Working through mutants of a minibinder for 3-methyladenine DNA glycosylase

The starting design is a 92-residue minibinder with three helices and a long, acidic tail. Its target is a 3-methyladenine DNA glycosylase from Actinomycetes. Nothing here has been measured: all structures and effects on binding are computed.

Target sequence: MVLAGGEPDRDYVETAGGVMLDPSTEKRKSTEWIRGLLESTAARPAHFGCFGMHEWAMVYRAEGVRHEQVPLRLSAAETARVVDENRVRCSHFDAFRFFTPAARPLNLLQPTREAQHDNEQPGCLHANMDLYKWAYKLSPLVASELVADAFALARDIRTLDMRASPYDLADLGYEPVRVETPEGRKQYAAAQRAFAERAAPLRAGLIAALGRLDGSS

Starting binder: DLEEAYREFRRAQRKAHRAFRDYFDFAVFDLDQAAKEFRKFLKAGRRFREELRQESRRNGRDPLEYFRDFYFSNEDDFDDDDDDDDFDDRFR

A model of the two together, with the target as the first chain:
Amino acid sequence: MVLAGGEPDRDYVETAGGVMLDPSTEKRKSTEWIRGLLESTAARPAHFGCFGMHEWAMVYRAEGVRHEQVPLRLSAAETARVVDENRVRCSHFDAFRFFTPAARPLNLLQPTREAQHDNEQPGCLHANMDLYKWAYKLSPLVASELVADAFALARDIRTLDMRASPYDLADLGYEPVRVETPEGRKQYAAAQRAFAERAAPLRAGLIAALGRLDGSS
Amino acid sequence: DLEEAYREFRRAQRKAHRAFRDYFDFAVFDLDQAAKEFRKFLKAGRRFREELRQESRRNGRDPLEYFRDFYFSNEDDFDDDDDDDDFDDRFR
Repeated sequence: MVLAGGEPDRDYVETAGGVMLDPSTEKRKSTEWIRGLLESTAARPAHFGCFGMHEWAMVYRAEGVRHEQVPLRLSAAETARVVDENRVRCSHFDAFRFFTPAARPLNLLQPTREAQHDNEQPGCLHANMDLYKWAYKLSPLVASELVADAFALARDIRTLDMRASPYDLADLGYEPVRVETPEGRKQYAAAQRAFAERAAPLRAGLIAALGRLDGSS
Repeated sequence: DLEEAYREFRRAQRKAHRAFRDYFDFAVFDLDQAAKEFRKFLKAGRRFREELRQESRRNGRDPLEYFRDFYFSNEDDFDDDDDDDDFDDRFR
């Protein structure tokens, strides 16, 4: 039995009961998708102007907060003022989708999952944190050292993200990076640039590993 | 043996990923546990790659070609982790 139109797609195999996806085809599509994303990101210019505002946009004028057990550093009105007075420019859908409804129109971009290959850029902390996810999914292809470096990068990025957030994390041992101030924004931007520099060879290593899988590198 | 080393690697990999995901949840925040599971994962990965190299030599094959065949012929259920373990929610 074949699909409508009488001719099977090369991604399918024929059986007595119909067609089914070839498991190796699905894995190849996934690795090709990841490679395309990493290559597109590597080719795009880096942007360093988010200043951690994505976490603030997630509580902006919210009727409730996601982490009720952890207080905010500022009042709700002061928190909203910080967001109103700063550019919000998140390029990563997995952060943007958690913005409050009031914050979404403030973002200079409107990222979607479908446009990830068009929007992801090498200065984005979320994109650089994702390198651990890609290294994890590509194991055991990638060397342990690359996976370890991606893990350490993701850990260190999360630490900055938490410190720059509107949450008071002193009880967890985190001193804030006060992005509501010019000094805090400068500190954040410097750290973001350093993470992008650490991320670049890891991204290149993942691309090279994916190239070896399909014989193109 | 290569299949046993692979199963140990996959088990260690899943444990490390879960521990790392839990690191982002303030309620279960435990960096020491995440680091411990991650070290086990790296050790299992090195052991698996050594077994793979030995098996490729035993069969007279190029190690990269042997790995490629092994990788695409094995069932790999990394999509299930996305259903129960939403790493993509880490910034919420």

The binder's first two helices lay F9, F20, F38 and F41 along a largely hydrophobic target surface that includes Y132, S139, P140, V147 and F151. Its third helix meets target K27 and L213, and its tail reaches target D94, F98 and M129. Mutations always refer to the binder. Each mutant is made from and compared with the parent sequence, the best design so far, and its mutations are kept only if it ranks higher.

The first mutant is R14I/H17I. H17 rests against target Y136, which R14 only grazes. Predicted affinity following these mutations turns out lower. I17 touches target Y132 as well as Y136, but binder F24 loses its contact with target M129 and its backbone hydrogen bond to R158. A branched aliphatic side chain may sit less well than a ring beside these tyrosines, though either mutation could be responsible.

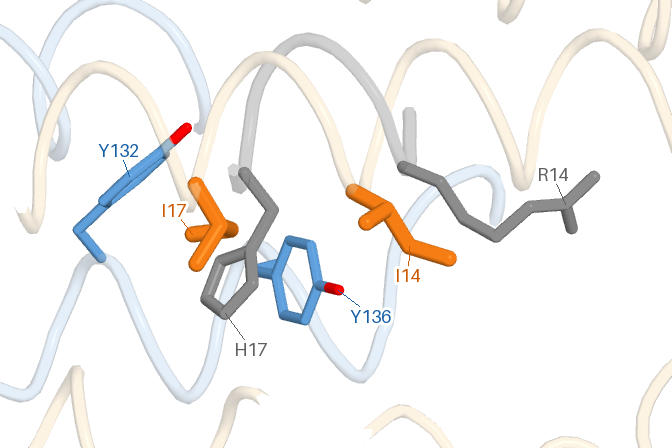
H17I and R14I near target Y132 and Y136, with old side chains gray, new ones orange and target residues blue. Throughout, dashed lines are the polar contacts of just the one model drawn; the text follows the consensus of the predictions, so the two can differ.

R14S/F91W changes the same arginine and a tail residue lying against target H126, M129 and D161. After these mutations, the binder likely binds as before. S14 still grazes Y136, and W91 keeps H126 and M129, so the larger ring seems to add little. That R14 can be replaced here casts more suspicion on H17I in the previous mutant.

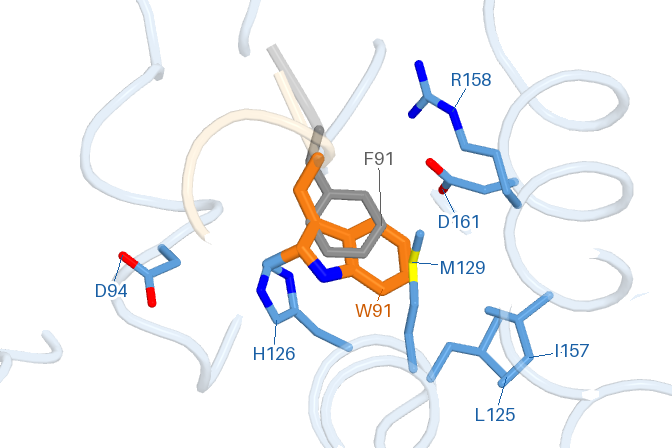
F91W beside target H126, M129, R158 and D161.

In F24Y/D81S, the original F24 touches target M129 and R158, while D81 has no lasting partner. The pair is a probable wash. Y24 preserves both contacts and the backbone hydrogen bond to R158, and S81 stays free, suggesting that the added hydroxyl is accommodated without being useful.

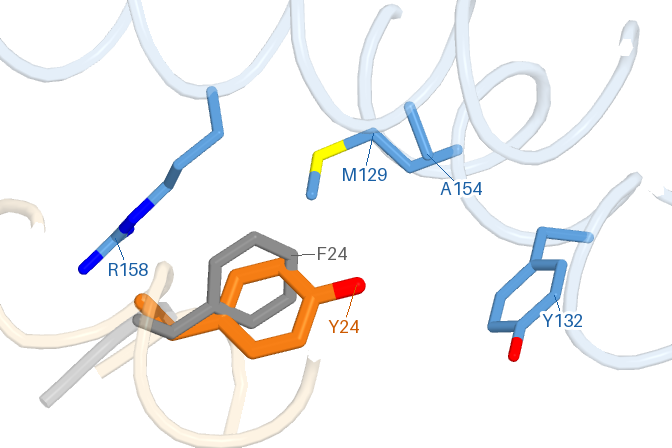
F24Y among target M129, Y132, A154 and R158.

F29Y/D81A alters the free aspartate again, along with a loop residue touching target Y174. Following these mutations, the target is expected to be bound as well as by the parent sequence. Neither new residue holds a contact, so the Y174 interaction apparently contributes little in this pose.

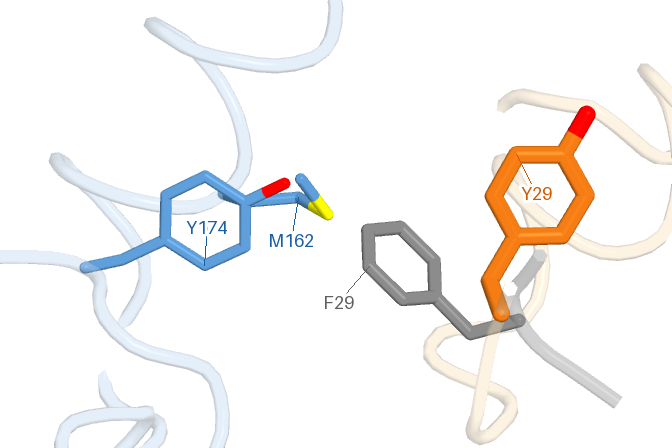
F29Y near target M162 and Y174.

R90L/F91L replaces the ring at 91 and an arginine that touches target M129 and forms a salt bridge with D130. Adding these mutations should make binding no different. L90 gives up the bridge but hydrogen-bonds through its backbone to target R158, while L91 contacts D94, H126 and M129. The tail appears able to trade one set of contacts for another.

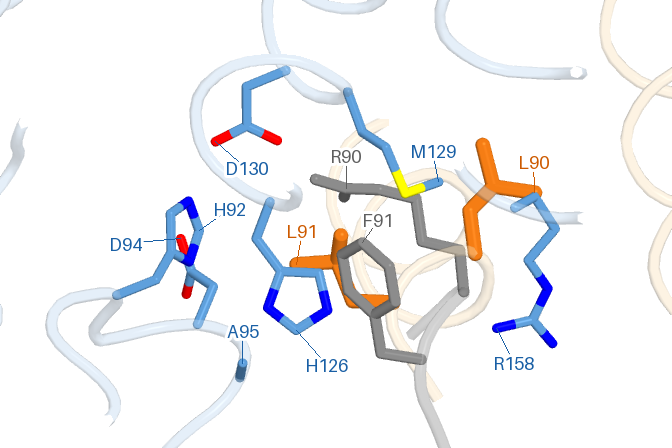
F91L and R90L with target D94, H126, M129, D130 and R158.

Next is R49W/F87S. R49 hydrogen-bonds to target S144 and the backbone of V142, and F87 leans on target Y132 and K133. Relative to the parent sequence, predicted binding persists unchanged. The pose shifts, S87 detaches, and W49 lies against target P140 and hydrogen-bonds to its backbone. These new interactions may offset the losses.

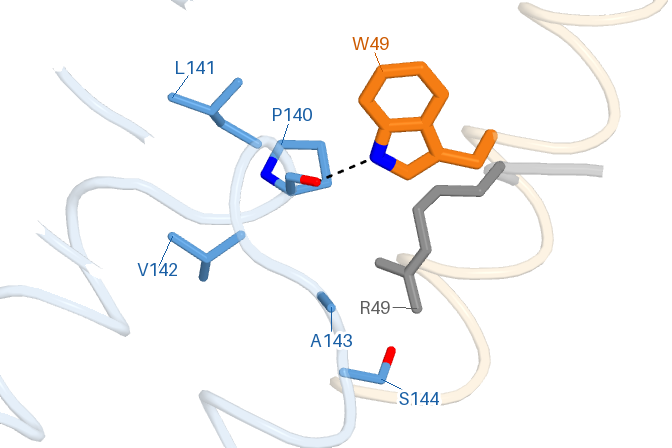
R49W beside the target stretch from P140 to S144.

H17Y/D88W/R92L changes the histidine on target Y136 and two tail residues. D88 forms a salt bridge with target K133 but lies close to the like charges of D94 and D130, and R92 touches target F98. Computed affinity following these mutations turns out higher, and the mutant becomes the parent sequence. In a shifted pose, Y17 contacts target K133 and Y136, while W88 spreads across H92, D94, F98, H126 and M129. L92 meets target M58, A95 and F98, and its backbone hydrogen-bonds to R66 and H67. Relieving charge repulsion and burying more hydrophobic surface plausibly both help, but the three mutations share the credit.

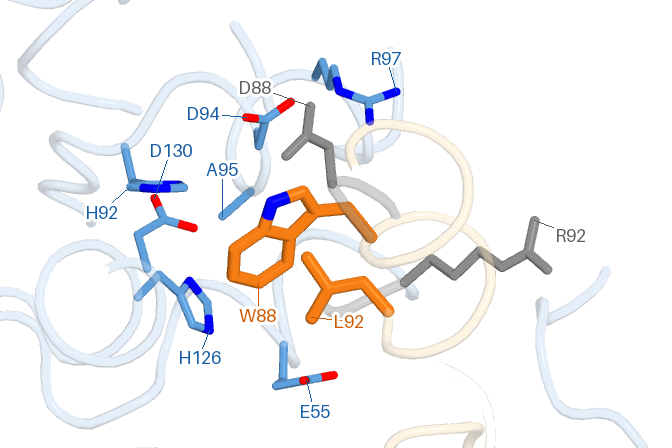
D88W and R92L near target E55, H92, D94, H126 and D130.

In F41Y/F91D, the parent's F41 touches target Y136 and S139, and F91 touches M129, R158 and D161. After these mutations, the binder likely binds much more loosely. Y41 hydrogen-bonds to S139 and contacts target V147, while D91 loses its former partners and merely brushes H67. Since tryptophan and leucine were tolerated at 91, a negative charge near target D161 is a reasonable suspect. Burying the hydroxyl of Y41 could also be costly.

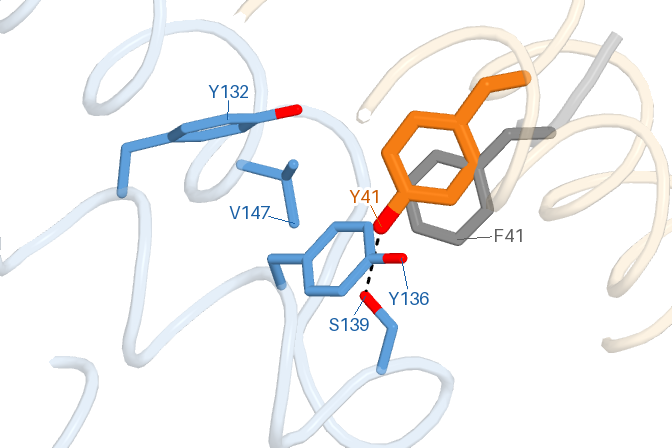
F41Y among target Y132, Y136, S139 and V147.

A34V/D85E/W88S involves an alanine just within reach of target F151, an aspartate forming salt bridges with target R97 and R113, and the broadly engaged tryptophan. The combination is a probable impairment. V34 makes fuller contact with F151, but E85 loses the bridges and S88 retains only target D94. Losing the large ring is a likely cause, although the lost bridges may matter too.

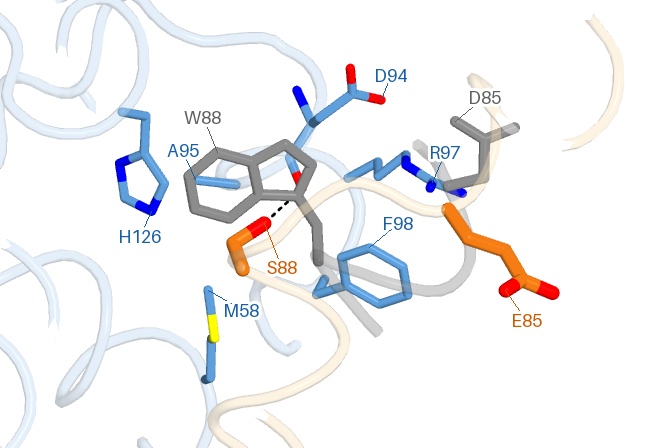
W88S and D85E near target D94, R97, F98 and H126, with the old binder overlaid on the new pose.

In Q13K/G45L, the original Q13 touches target Y136 and hydrogen-bonds to its backbone, and G45 hardly reaches target P140. Following these mutations, the target is predicted to be bound better than by the parent sequence, so both are carried forward. The pose shifts, and K13 hydrogen-bonds to target Y136 and S139. L45 nestles among target S139, P140, S144 and V147, while binder R46 gains a salt bridge with target E145. Leucine probably fills space that glycine left empty, and lysine suits backbone carbonyls, but neither is tested alone.

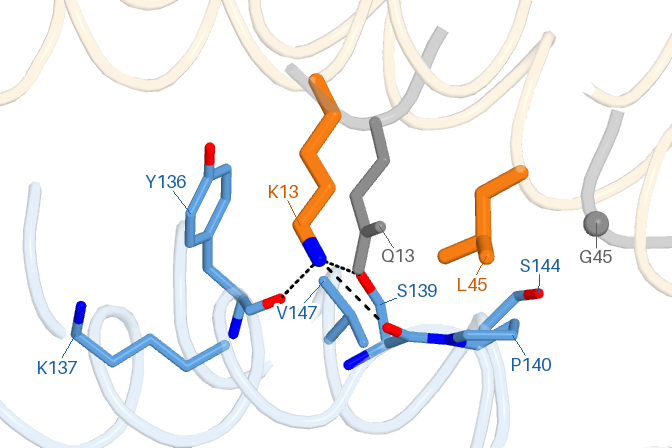
Q13K and G45L beside target Y136, S139, P140, S144 and V147.

R46F/F87I replaces the arginine paired with target E145 and a phenylalanine that now has no stable contact. Adding these mutations should leave binding as it is. The pose moves, F46 only skims target S144, and I87 remains free. The salt bridge seems dispensable, as solvent-exposed ones often are.

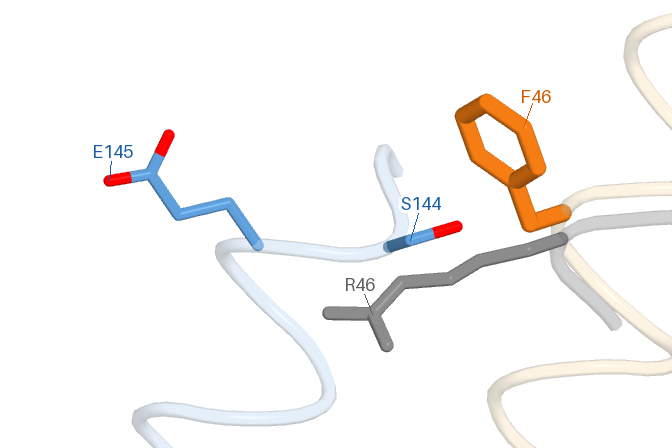
R46F near target S144 and E145.

D76Q/R90Q changes an aspartate with slight contact to target K27 and an arginine now lying against the like-charged target R113. Relative to the parent sequence, modelled binding holds steady. Neither glutamine finds a lasting partner, and any repulsion relieved at R113 is apparently too small to matter.

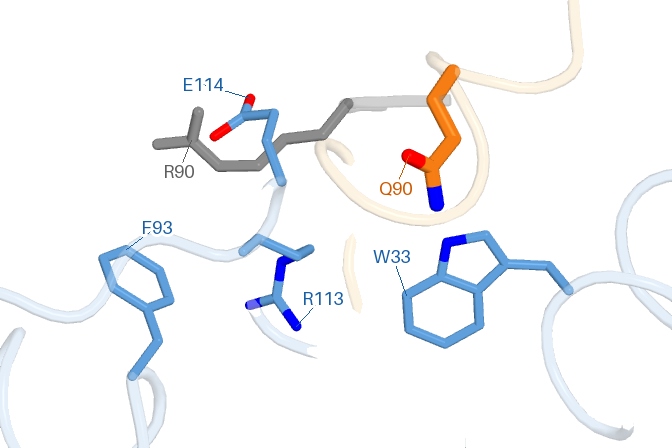
R90Q near target W33, F93, R113 and E114.

In F29R/D77H, the parent's F29 now contacts target H67, V70, M162, Y167, L169 and L172, while D77 grazes target K27. Predicted affinity following these mutations turns out unchanged. R29 keeps only L172, and H77 is free. The shifted pose brings hydrogen bonds elsewhere, including binder Y23 to target T159, but the contacts do not readily explain why losing so much packing costs so little.

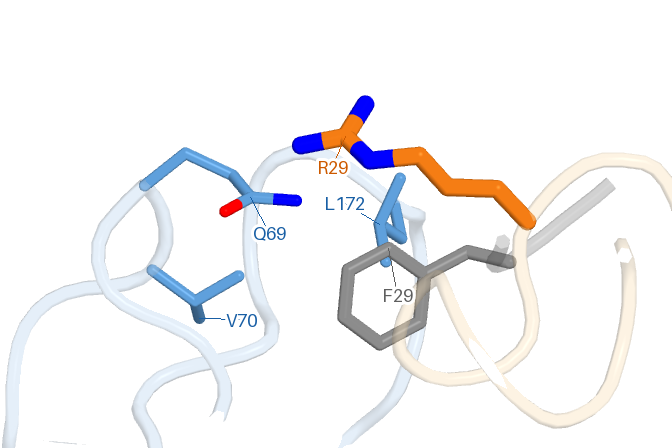
F29R near target Q69, V70 and L172, with the old binder overlaid on the new pose.

V28A/R90Q trims a valine that brushes target R158 and again replaces the arginine beside target R113. After these mutations, the binder likely binds as before. The pose shifts, A28 makes no lasting contact, and this time Q90 hydrogen-bonds to R113. Both positions appear peripheral.

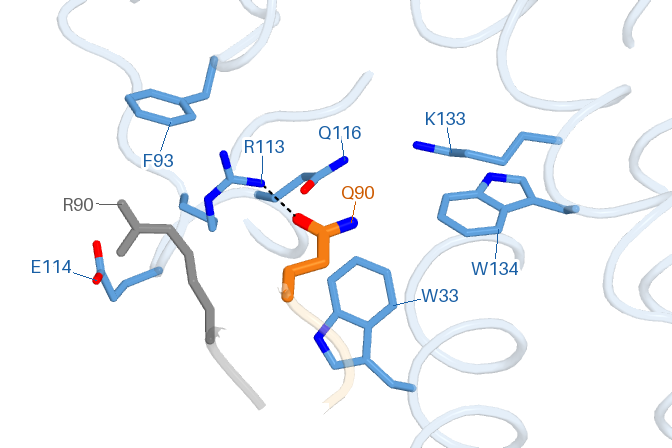
R90Q with target R113, E114, Q116 and K133.

In F24M/F91P, the parent's F24 touches target M129, and F91 no longer has a steady partner. The pair is a probable improvement and is kept. As the pose shifts, M24 contacts target M129 and R158 and restores the backbone hydrogen bond to R158. P91 settles against target M58 and F98, and the backbone of binder L92 hydrogen-bonds to target E55. Flexible methionine may fit its site better while proline steadies the tail, though their effects cannot be separated.

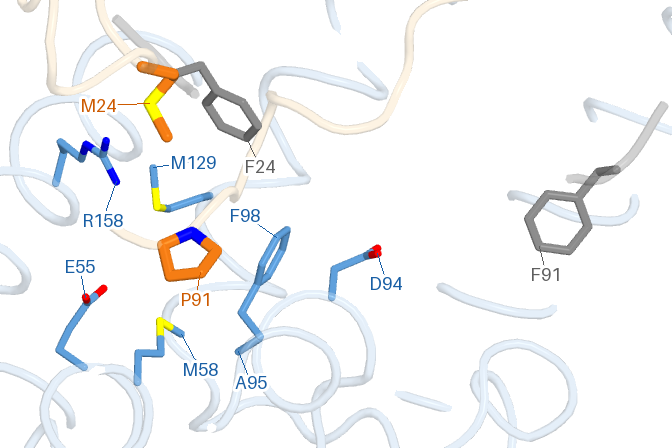
F91P and F24M with target E55, M58, F98, M129 and R158, the old binder overlaid on the new pose.

This mutant is the best design overall, carrying Q13K/H17Y/F24M/G45L/D88W/F91P/R92L. It is predicted to bind far better than the starting design, with a confidently modelled interface.

Final binder: DLEEAYREFRRAKRKAYRAFRDYMDFAVFDLDQAAKEFRKFLKALRRFREELRQESRRNGRDPLEYFRDFYFSNEDDFDDDDDDDDFWDRPL

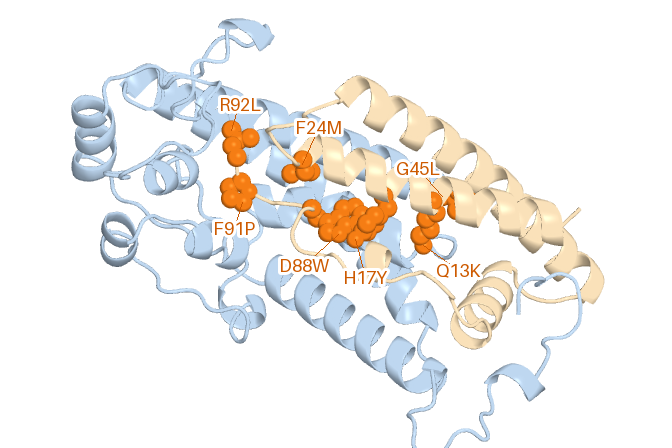
The final complex, with the target pale blue, the binder pale orange and side chains that differ from the start as orange spheres.

The predictions favor hydrophobic coverage of the target from Y132 to F151. Binder F9, F20 and F38 supply it in both the starting and final designs, though they are never mutated, and L45 adds an aliphatic side chain between target P140 and V147. Around target Y136, the preferred combination is a hydrogen-bond donor such as lysine at binder position 13, tyrosine at 17 and phenylalanine at 41. Methionine at 24 suits target M129 and R158, while binder Y71 and F72, also untested, hold the edge at target K27.

In the tail, the predictions favor a large aromatic at 88, proline at 91 and leucine at 92. The tail's partners vary with the pose, and W88 ends up against target Y132, K133 and Y136. Binder positions 29, 46, 81, 87 and 90 tolerate change without predicted gain. The mutations to avoid, each seen only in combination with others, are chiefly isoleucine at 17, tyrosine at 41, serine at 88 and aspartate at 91.